Interviewer: The target is a heme-degrading monooxygenase from Shouchella clausii: MVIVANKTLIRKGEGHKLVKRFDKIGKIEMQKGFLGLEVLVNAKEKEVDEVTISTRWETKADFHAWTKSEAFREAHSGRNARPDYILGNEIEFYDVEVVRMPIAQAQ

The starting design is a 93-residue minibinder: SRLVPVREAAQQPSTSLIDAYQAIMRAVDAAEARLKAAGEEDPAETERLAERARDEVTTLFFQAYKLYGPDDHPEGIRVFKEKVLALIDELEQ

Structure prediction before any mutation:
Amino acid sequence: MVIVANKTLIRKGEGHKLVKRFDKIGKIEMQKGFLGLEVLVNAKEKEVDEVTISTRWETKADFHAWTKSEAFREAHSGRNARPDYILGNEIEFYDVEVVRMPIAQAQ
Amino acid sequence: SRLVPVREAAQQPSTSLIDAYQAIMRAVDAAEARLKAAGEEDPAETERLAERARDEVTTLFFQAYKLYGPDDHPEGIRVFKEKVLALIDELEQ
Repeated sequence: MVIVANKTLIRKGEGHKLVKRFDKIGKIEMQKGFLGLEVLVNAKEKEVDEVTISTRWETKADFHAWTKSEAFREAHSGRNARPDYILGNEIEFYDVEVVRMPIAQAQ
Repeated sequence: SRLVPVREAAQQPSTSLIDAYQAIMRAVDAAEARLKAAGEEDPAETERLAERARDEVTTLFFQAYKLYGPDDHPEGIRVFKEKVLALIDELEQ
């Protein structure tokens, strides 16, 4: 299982604009091996806002298949103006070695 | 060299950032397949090279995408391709 985290640097105070672009379900939810998407806002006070788009996949090959797909193209092409609030980004790739889940207790 | 298909894809004319990215990513797959078929190197080393290339090309794509917009911005396409070519030079050292 892998996590691909796109850490996006945004003009201070404008991070909510990127968050709002993820309100709707897209075609990524239908992709083979897709396990979930989370939009993470770094709560620390900084000179920029930090919003991370985190996706989880069964395998890294499933992620790469998505990057070559029509679904990826549709999500990352079009005539939308460049958002002036985005300052840059950094992508981090994580291998998920351990997952621990809550245990429901009958009481 | 090991990444000739990737260099060739980066040098092709493009009118779309996403088209350039997807062509280059497919070229990484082709380079990996060619190296494995040639059998002159450890398959594990070939796989590490290809994965390094995929990760870094993807990072470069999102940097250009976020900075210049979704596609057909000539400067974004040019910057992306220049950085891919520089990446290839680093990976082949």

Where do they meet?

Designer: Every structure and binding verdict here comes from computation, not experiment. The binder's second helix lies along target residues His64 to Arg73. Its third helix covers the target's Phe63, Phe72, His76, Ile91 and Phe93, and the following loop meets the target loop around Ser77.

Interviewer: Binder arginine 54 rests against target His64. If I change it to asparagine, does binding go down?

Designer: No, it is predicted to hold steady. Asparagine still reaches His64, so the long, charged side chain seems dispensable. Only improvements carry forward, so the start remains the working design.

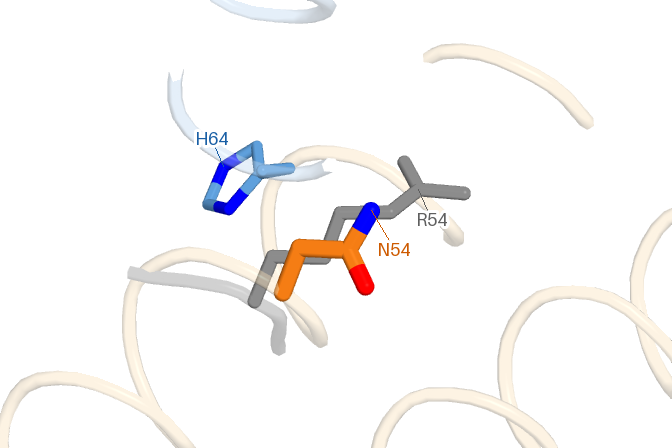
Arginine 54 to asparagine beside target His64, with the old side chain gray, the new one orange and target residues blue. The close-ups each come from a single predicted structure, whose polar contacts are dashed; the text counts only contacts that most of the models share.

Interviewer: Aspartate 71 touches target Ser77. Does changing it to leucine help or hurt?

Designer: Neither, in the model. Leucine keeps that contact and adds a backbone hydrogen bond with target Gly78, without evident benefit.

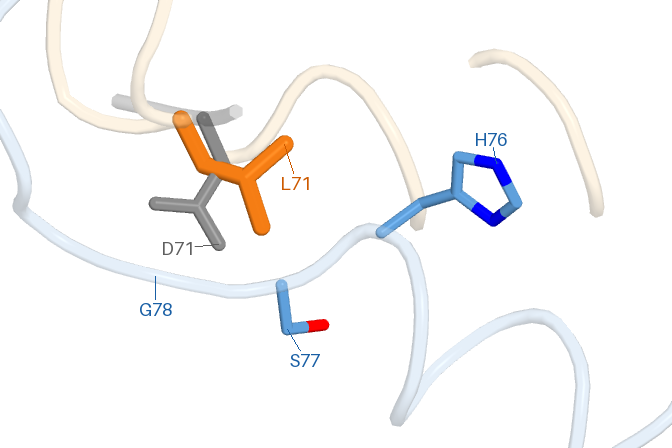
Aspartate 71 to leucine, with target His76, Ser77 and Gly78.

Interviewer: Proline 70 sits against target Ser77 and Asn80. Would an alanine mutant be a stronger or weaker candidate?

Designer: Neither; it is predicted to be equivalent. Alanine retains only Asn80, while binder Ile18 picks up Ser77, perhaps compensating.

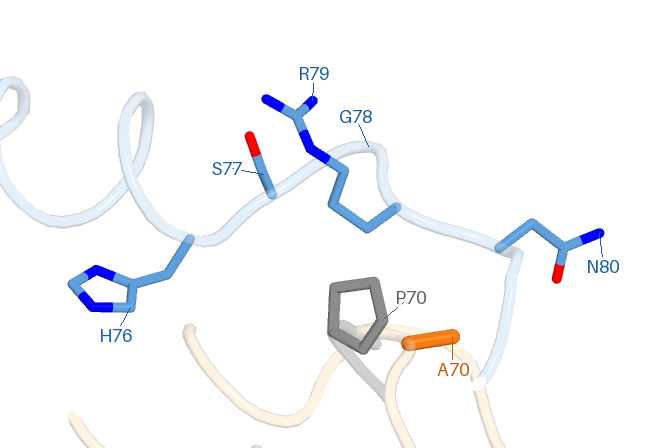
Proline 70 to alanine, with target Ser77 and Asn80.

Interviewer: Tyrosine 65 leans on target His76. What's the binding verdict on leucine there?

Designer: Indifferent: no real predicted change. Leucine touches target His76 and Ala81, suggesting that the aromatic ring is optional.

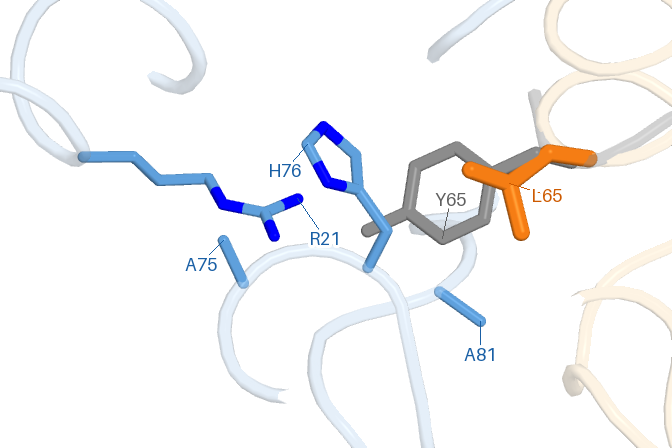
Tyrosine 65 to leucine, with target His76 and Ala81.

Interviewer: Categorise this combination: isoleucine 18 to tryptophan, aspartate 19 to glutamine and lysine 66 to methionine. On the target, the isoleucine touches Phe72 and Arg73, the aspartate forms a salt bridge with Arg73, and the lysine hydrogen-bonds to Thr8 while touching Ile86 and Asn89.

Designer: Sharply affinity-reducing, by prediction, and the binder shifts position. Tryptophan adds target Lys68, glutamine has no stable partner, and methionine loses target Thr8 and Asn89, though its backbone bonds to Arg82. Binder Tyr21 and Gln22 also lose contacts. Added bulk or the missing salt bridge could be responsible, but no change is isolated.

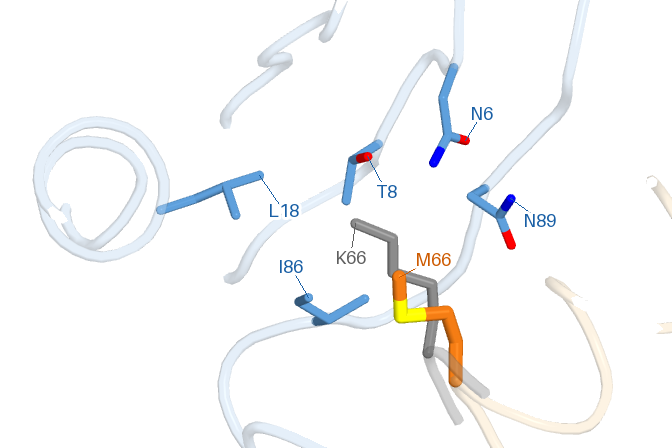
Lysine 66 to methionine, with target Thr8, Ile86 and Asn89.

Interviewer: If I introduce proline 70 to serine, where proline meets target Ser77 and Asn80, does binding go down?

Designer: Yes, predicted binding drops. Serine trades both contacts for target Arg79. Since alanine is tolerated, the cause may be serine's polarity or the loss of Asn80, rather than the missing ring alone.

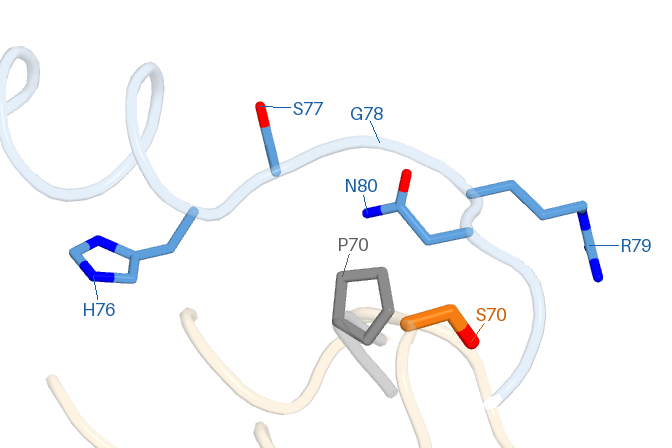
Proline 70 to serine, with target Ser77, Arg79 and Asn80.

Interviewer: Does tyrosine 65 to glutamate, at the contact with target His76, help or hurt?

Designer: Neither, as computed. Glutamate keeps His76 and forms a salt bridge with target Arg79. The cost of pulling charges from water may offset that attraction.

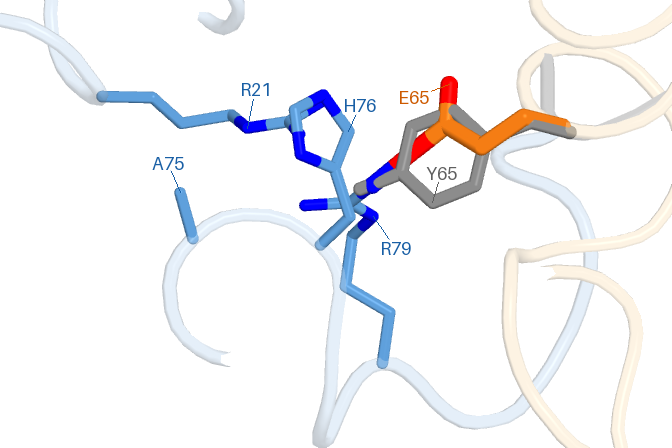
Tyrosine 65 to glutamate, with target His76 and Arg79.

Interviewer: Arginine 26 hydrogen-bonds to the backbone of target Lys68. Would a glutamate mutant be stronger or weaker?

Designer: Neither, it seems from the prediction. Glutamate only grazes Lys68, so that hydrogen bond probably contributes little.

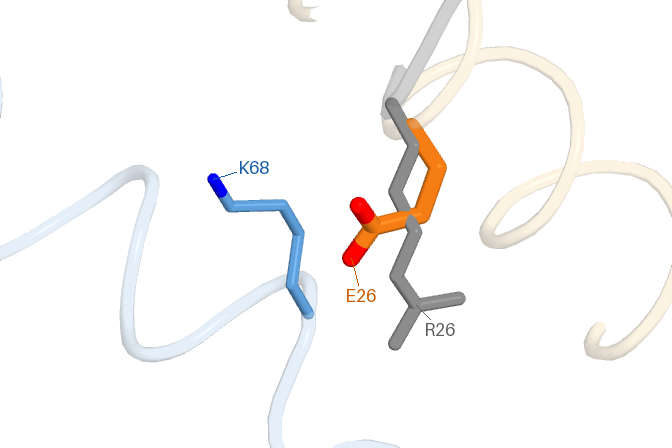
Arginine 26 to glutamate, with target Lys68.

Interviewer: And the verdict on arginine 26 to tyrosine, at the same backbone contact?

Designer: Indifferent, with similar binding expected. Tyrosine keeps the bond and lies against target Lys68. The position appears permissive.

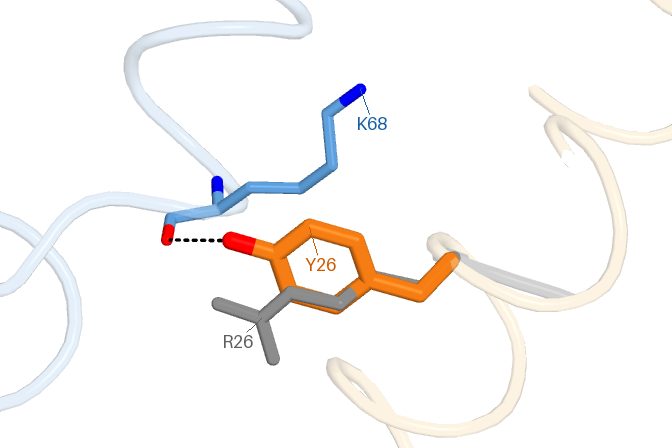
Arginine 26 to tyrosine, with target Lys68.

Interviewer: Lysine 66 reaches target Thr8, Ile86 and Asn89. Categorise a change to glutamine.

Designer: Affinity-neutral in the model. Glutamine keeps those partners and adds a hydrogen bond to Asn89, so the positive charge looks unnecessary.

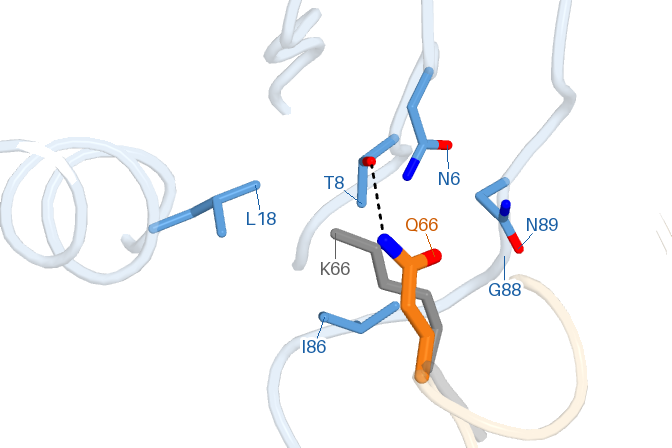
Lysine 66 to glutamine, with target Thr8, Ile86 and Asn89.

Interviewer: If I introduce lysine 66 to serine among those same partners, does binding go down?

Designer: No, predicted binding goes up slightly, and this becomes the working design. Serine gives up target Thr8 and Ile86 but hydrogen-bonds to Asn89. A short side chain may be cheaper to hold still, though the margin is small.

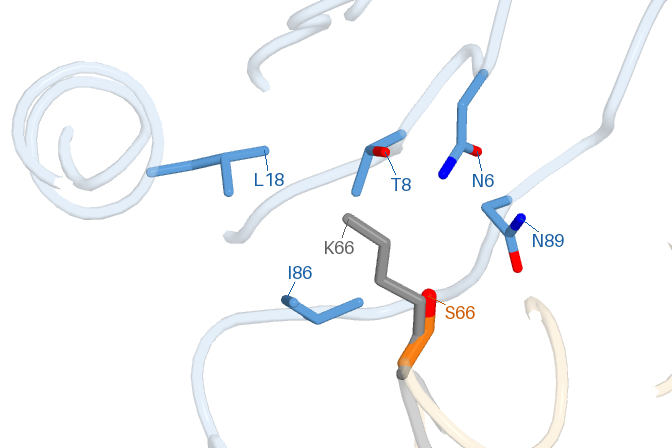
Lysine 66 to serine, with target Thr8, Ile86 and Asn89.

Interviewer: Aspartate 55 forms a salt bridge with target Lys60 and touches Phe93. Does changing it to glutamine help or hurt?

Designer: It helps, the prediction says, and is carried forward. Glutamine keeps Phe93 without the salt bridge. Binder Glu51 also loses a bridge to Lys60 and gains a hydrogen bond to target His64. A neutral amide may sit more comfortably against a nonpolar ring than a charge does.

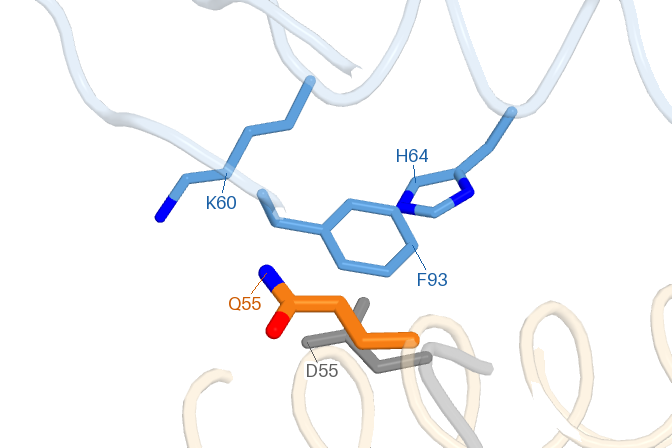
Aspartate 55 to glutamine, with target Lys60, His64 and Phe93.

Interviewer: Serine 66 now rests on target Gly88. Would returning it to lysine make a stronger or weaker candidate?

Designer: Neither; the predictions are about equal, so serine stays. Lysine regains target Thr8 and Ile86. Serine's earlier edge seems marginal or dependent on its surroundings.

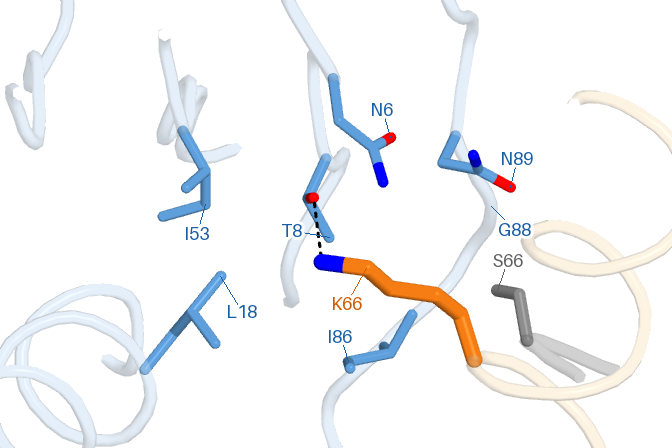
Serine 66 to lysine, with target Thr8, Ile86 and Gly88.

Interviewer: What's the verdict on serine 66 to asparagine, beside target Gly88?

Designer: Indifferent, as modelled. Asparagine touches target Ile86 and hydrogen-bonds to Asn89, apparently an even trade.

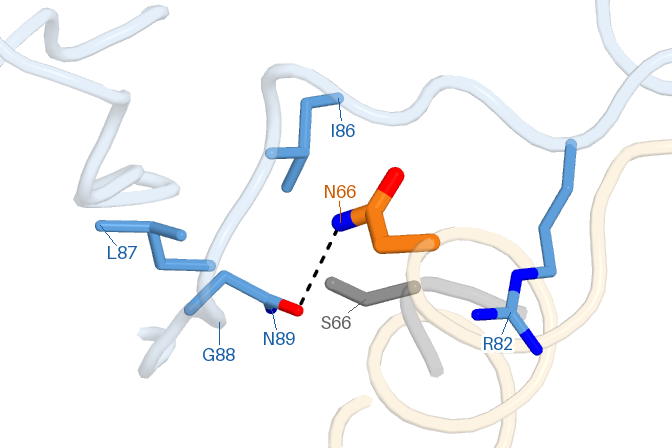
Serine 66 to asparagine, with target Ile86, Gly88 and Asn89.

Interviewer: Categorise serine 66 to alanine, which removes the hydroxyl from the residue touching target Gly88.

Designer: Predicted to be affinity-neutral. Alanine merely brushes target Arg82, Ile86 and Asn89, suggesting that this position carries little of the interface.

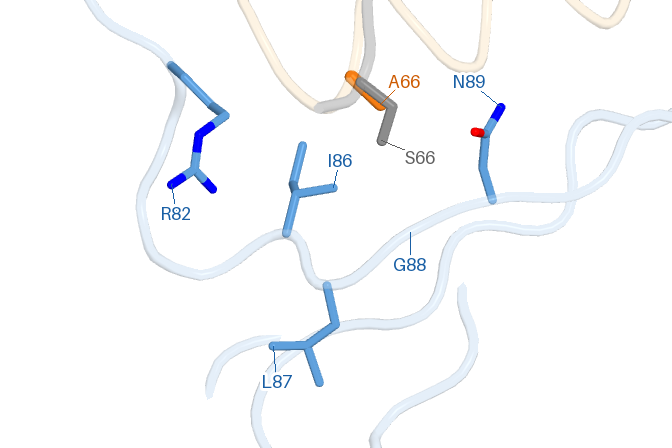
Serine 66 to alanine, with target Arg82, Ile86 and Asn89.

Interviewer: If I introduce serine 66 to leucine at that contact with target Gly88, does binding go down?

Designer: Yes, it is expected to drop. Leucine meets target Ile86 and Asn89, and its backbone bonds to Arg82, but binder Thr58 loses target Phe63 and Phe93. Accommodating a branched, nonpolar side chain may disturb packing further along the helix.

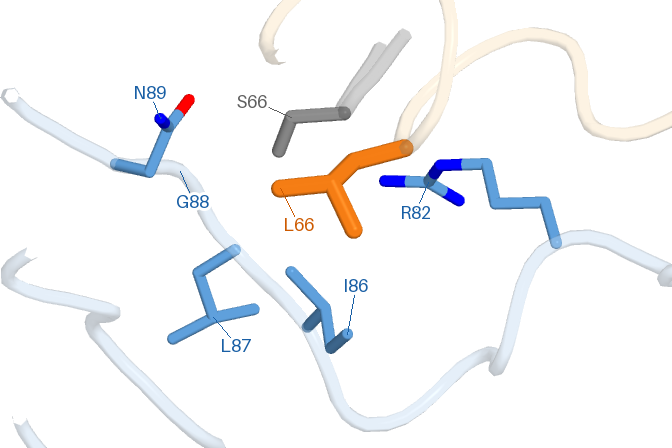
Serine 66 to leucine, with target Arg82, Ile86 and Asn89.

Interviewer: Take isoleucine 18 to valine, tyrosine 21 to phenylalanine and leucine 67 to glutamate together. On the target, the isoleucine touches Phe72 and Arg73, the tyrosine touches Thr67 and Phe72, and the leucine skims Leu87. Help or hurt?

Designer: The set helps predicted binding and joins the working design. Valine keeps its partners and adds target Ser77, phenylalanine preserves the ring's contacts, and glutamate finds no lasting partner. Binder Phe61 gains target His76, while Asp19 on the binder loses its salt bridge to target Arg73. Trimmer side chains might let the helices settle better, but the credit cannot be divided.

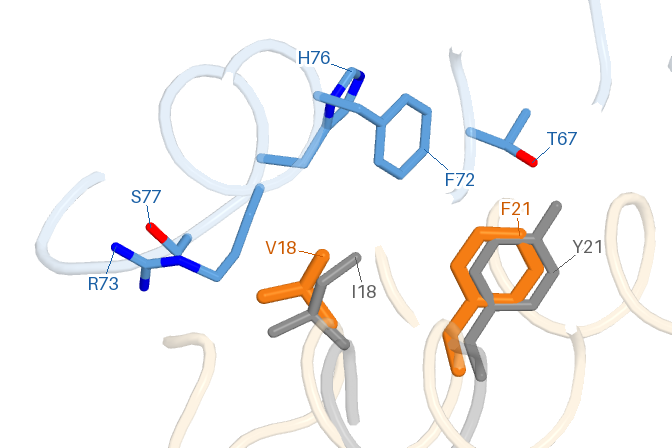
Isoleucine 18 to valine and tyrosine 21 to phenylalanine, with target Thr67, Phe72, Arg73 and Ser77.

Interviewer: Tyrosine 65 now touches target His76 and Arg82, with a backbone bond to the latter. Would a lysine mutant be stronger or weaker?

Designer: Slightly stronger, the model suggests, so it is kept. Lysine lies along target His76 and hydrogen-bonds to the backbones of His76 and Gly78. Its positive tip probably suits the carbonyl oxygens exposed where that target helix ends.

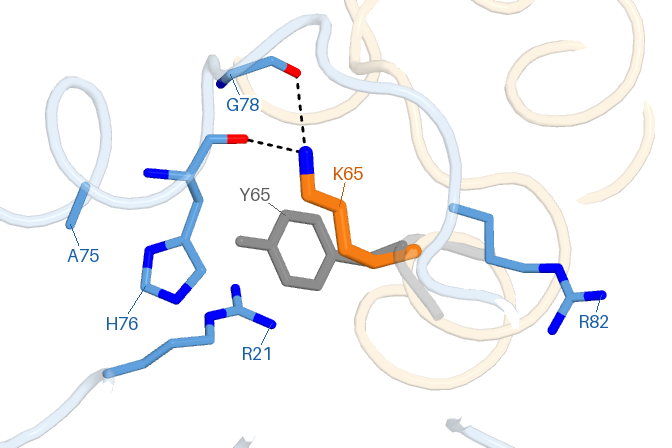
Tyrosine 65 to lysine, with target His76, Gly78 and Arg82.

Interviewer: Which design comes out best overall?

Designer: The one carrying Val18, Phe21, Gln55, Lys65, Ser66 and Glu67. It has a confidently modelled interface and ranks far above the start in predicted binding: SRLVPVREAAQQPSTSLVDAFQAIMRAVDAAEARLKAAGEEDPAETERLAERARQEVTTLFFQAKSEYGPDDHPEGIRVFKEKVLALIDELEQ

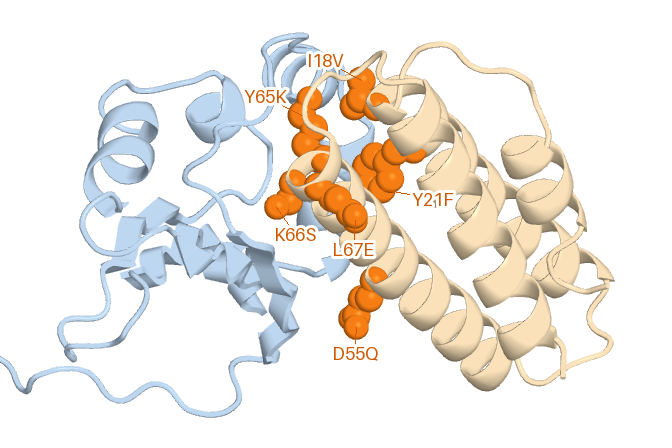
The whole final complex, with the target pale blue, the binder pale orange and side chains that differ from the start as orange spheres.

Interviewer: So what does this target want from a binder?

Designer: The predictions favor a nonpolar core, with binder Val18, Phe21, Phe61 and Phe62 around target Phe72, and binder Thr58 against target Phe63 and Phe93. Alongside it, binder Gln22 bonds to the target backbone at Thr67 and Ser69, and binder Asp29 pairs with target Lys68. Of these binder positions only 18 and 21 are varied, always with other changes, so their roles are largely inferred from contacts.

They also favor neutral glutamine over aspartate at binder position 55 and, slightly, lysine at 65 to reach the target backbone. Serine suits 66, though several alternatives do about as well, and positions 26, 54 and 71 tolerate the replacements tried. They disfavor leucine at 66, serine at 70, and the combination of Trp18, Gln19 and Met66. An extra salt bridge or hydrogen bond alone is no assurance of better predicted binding.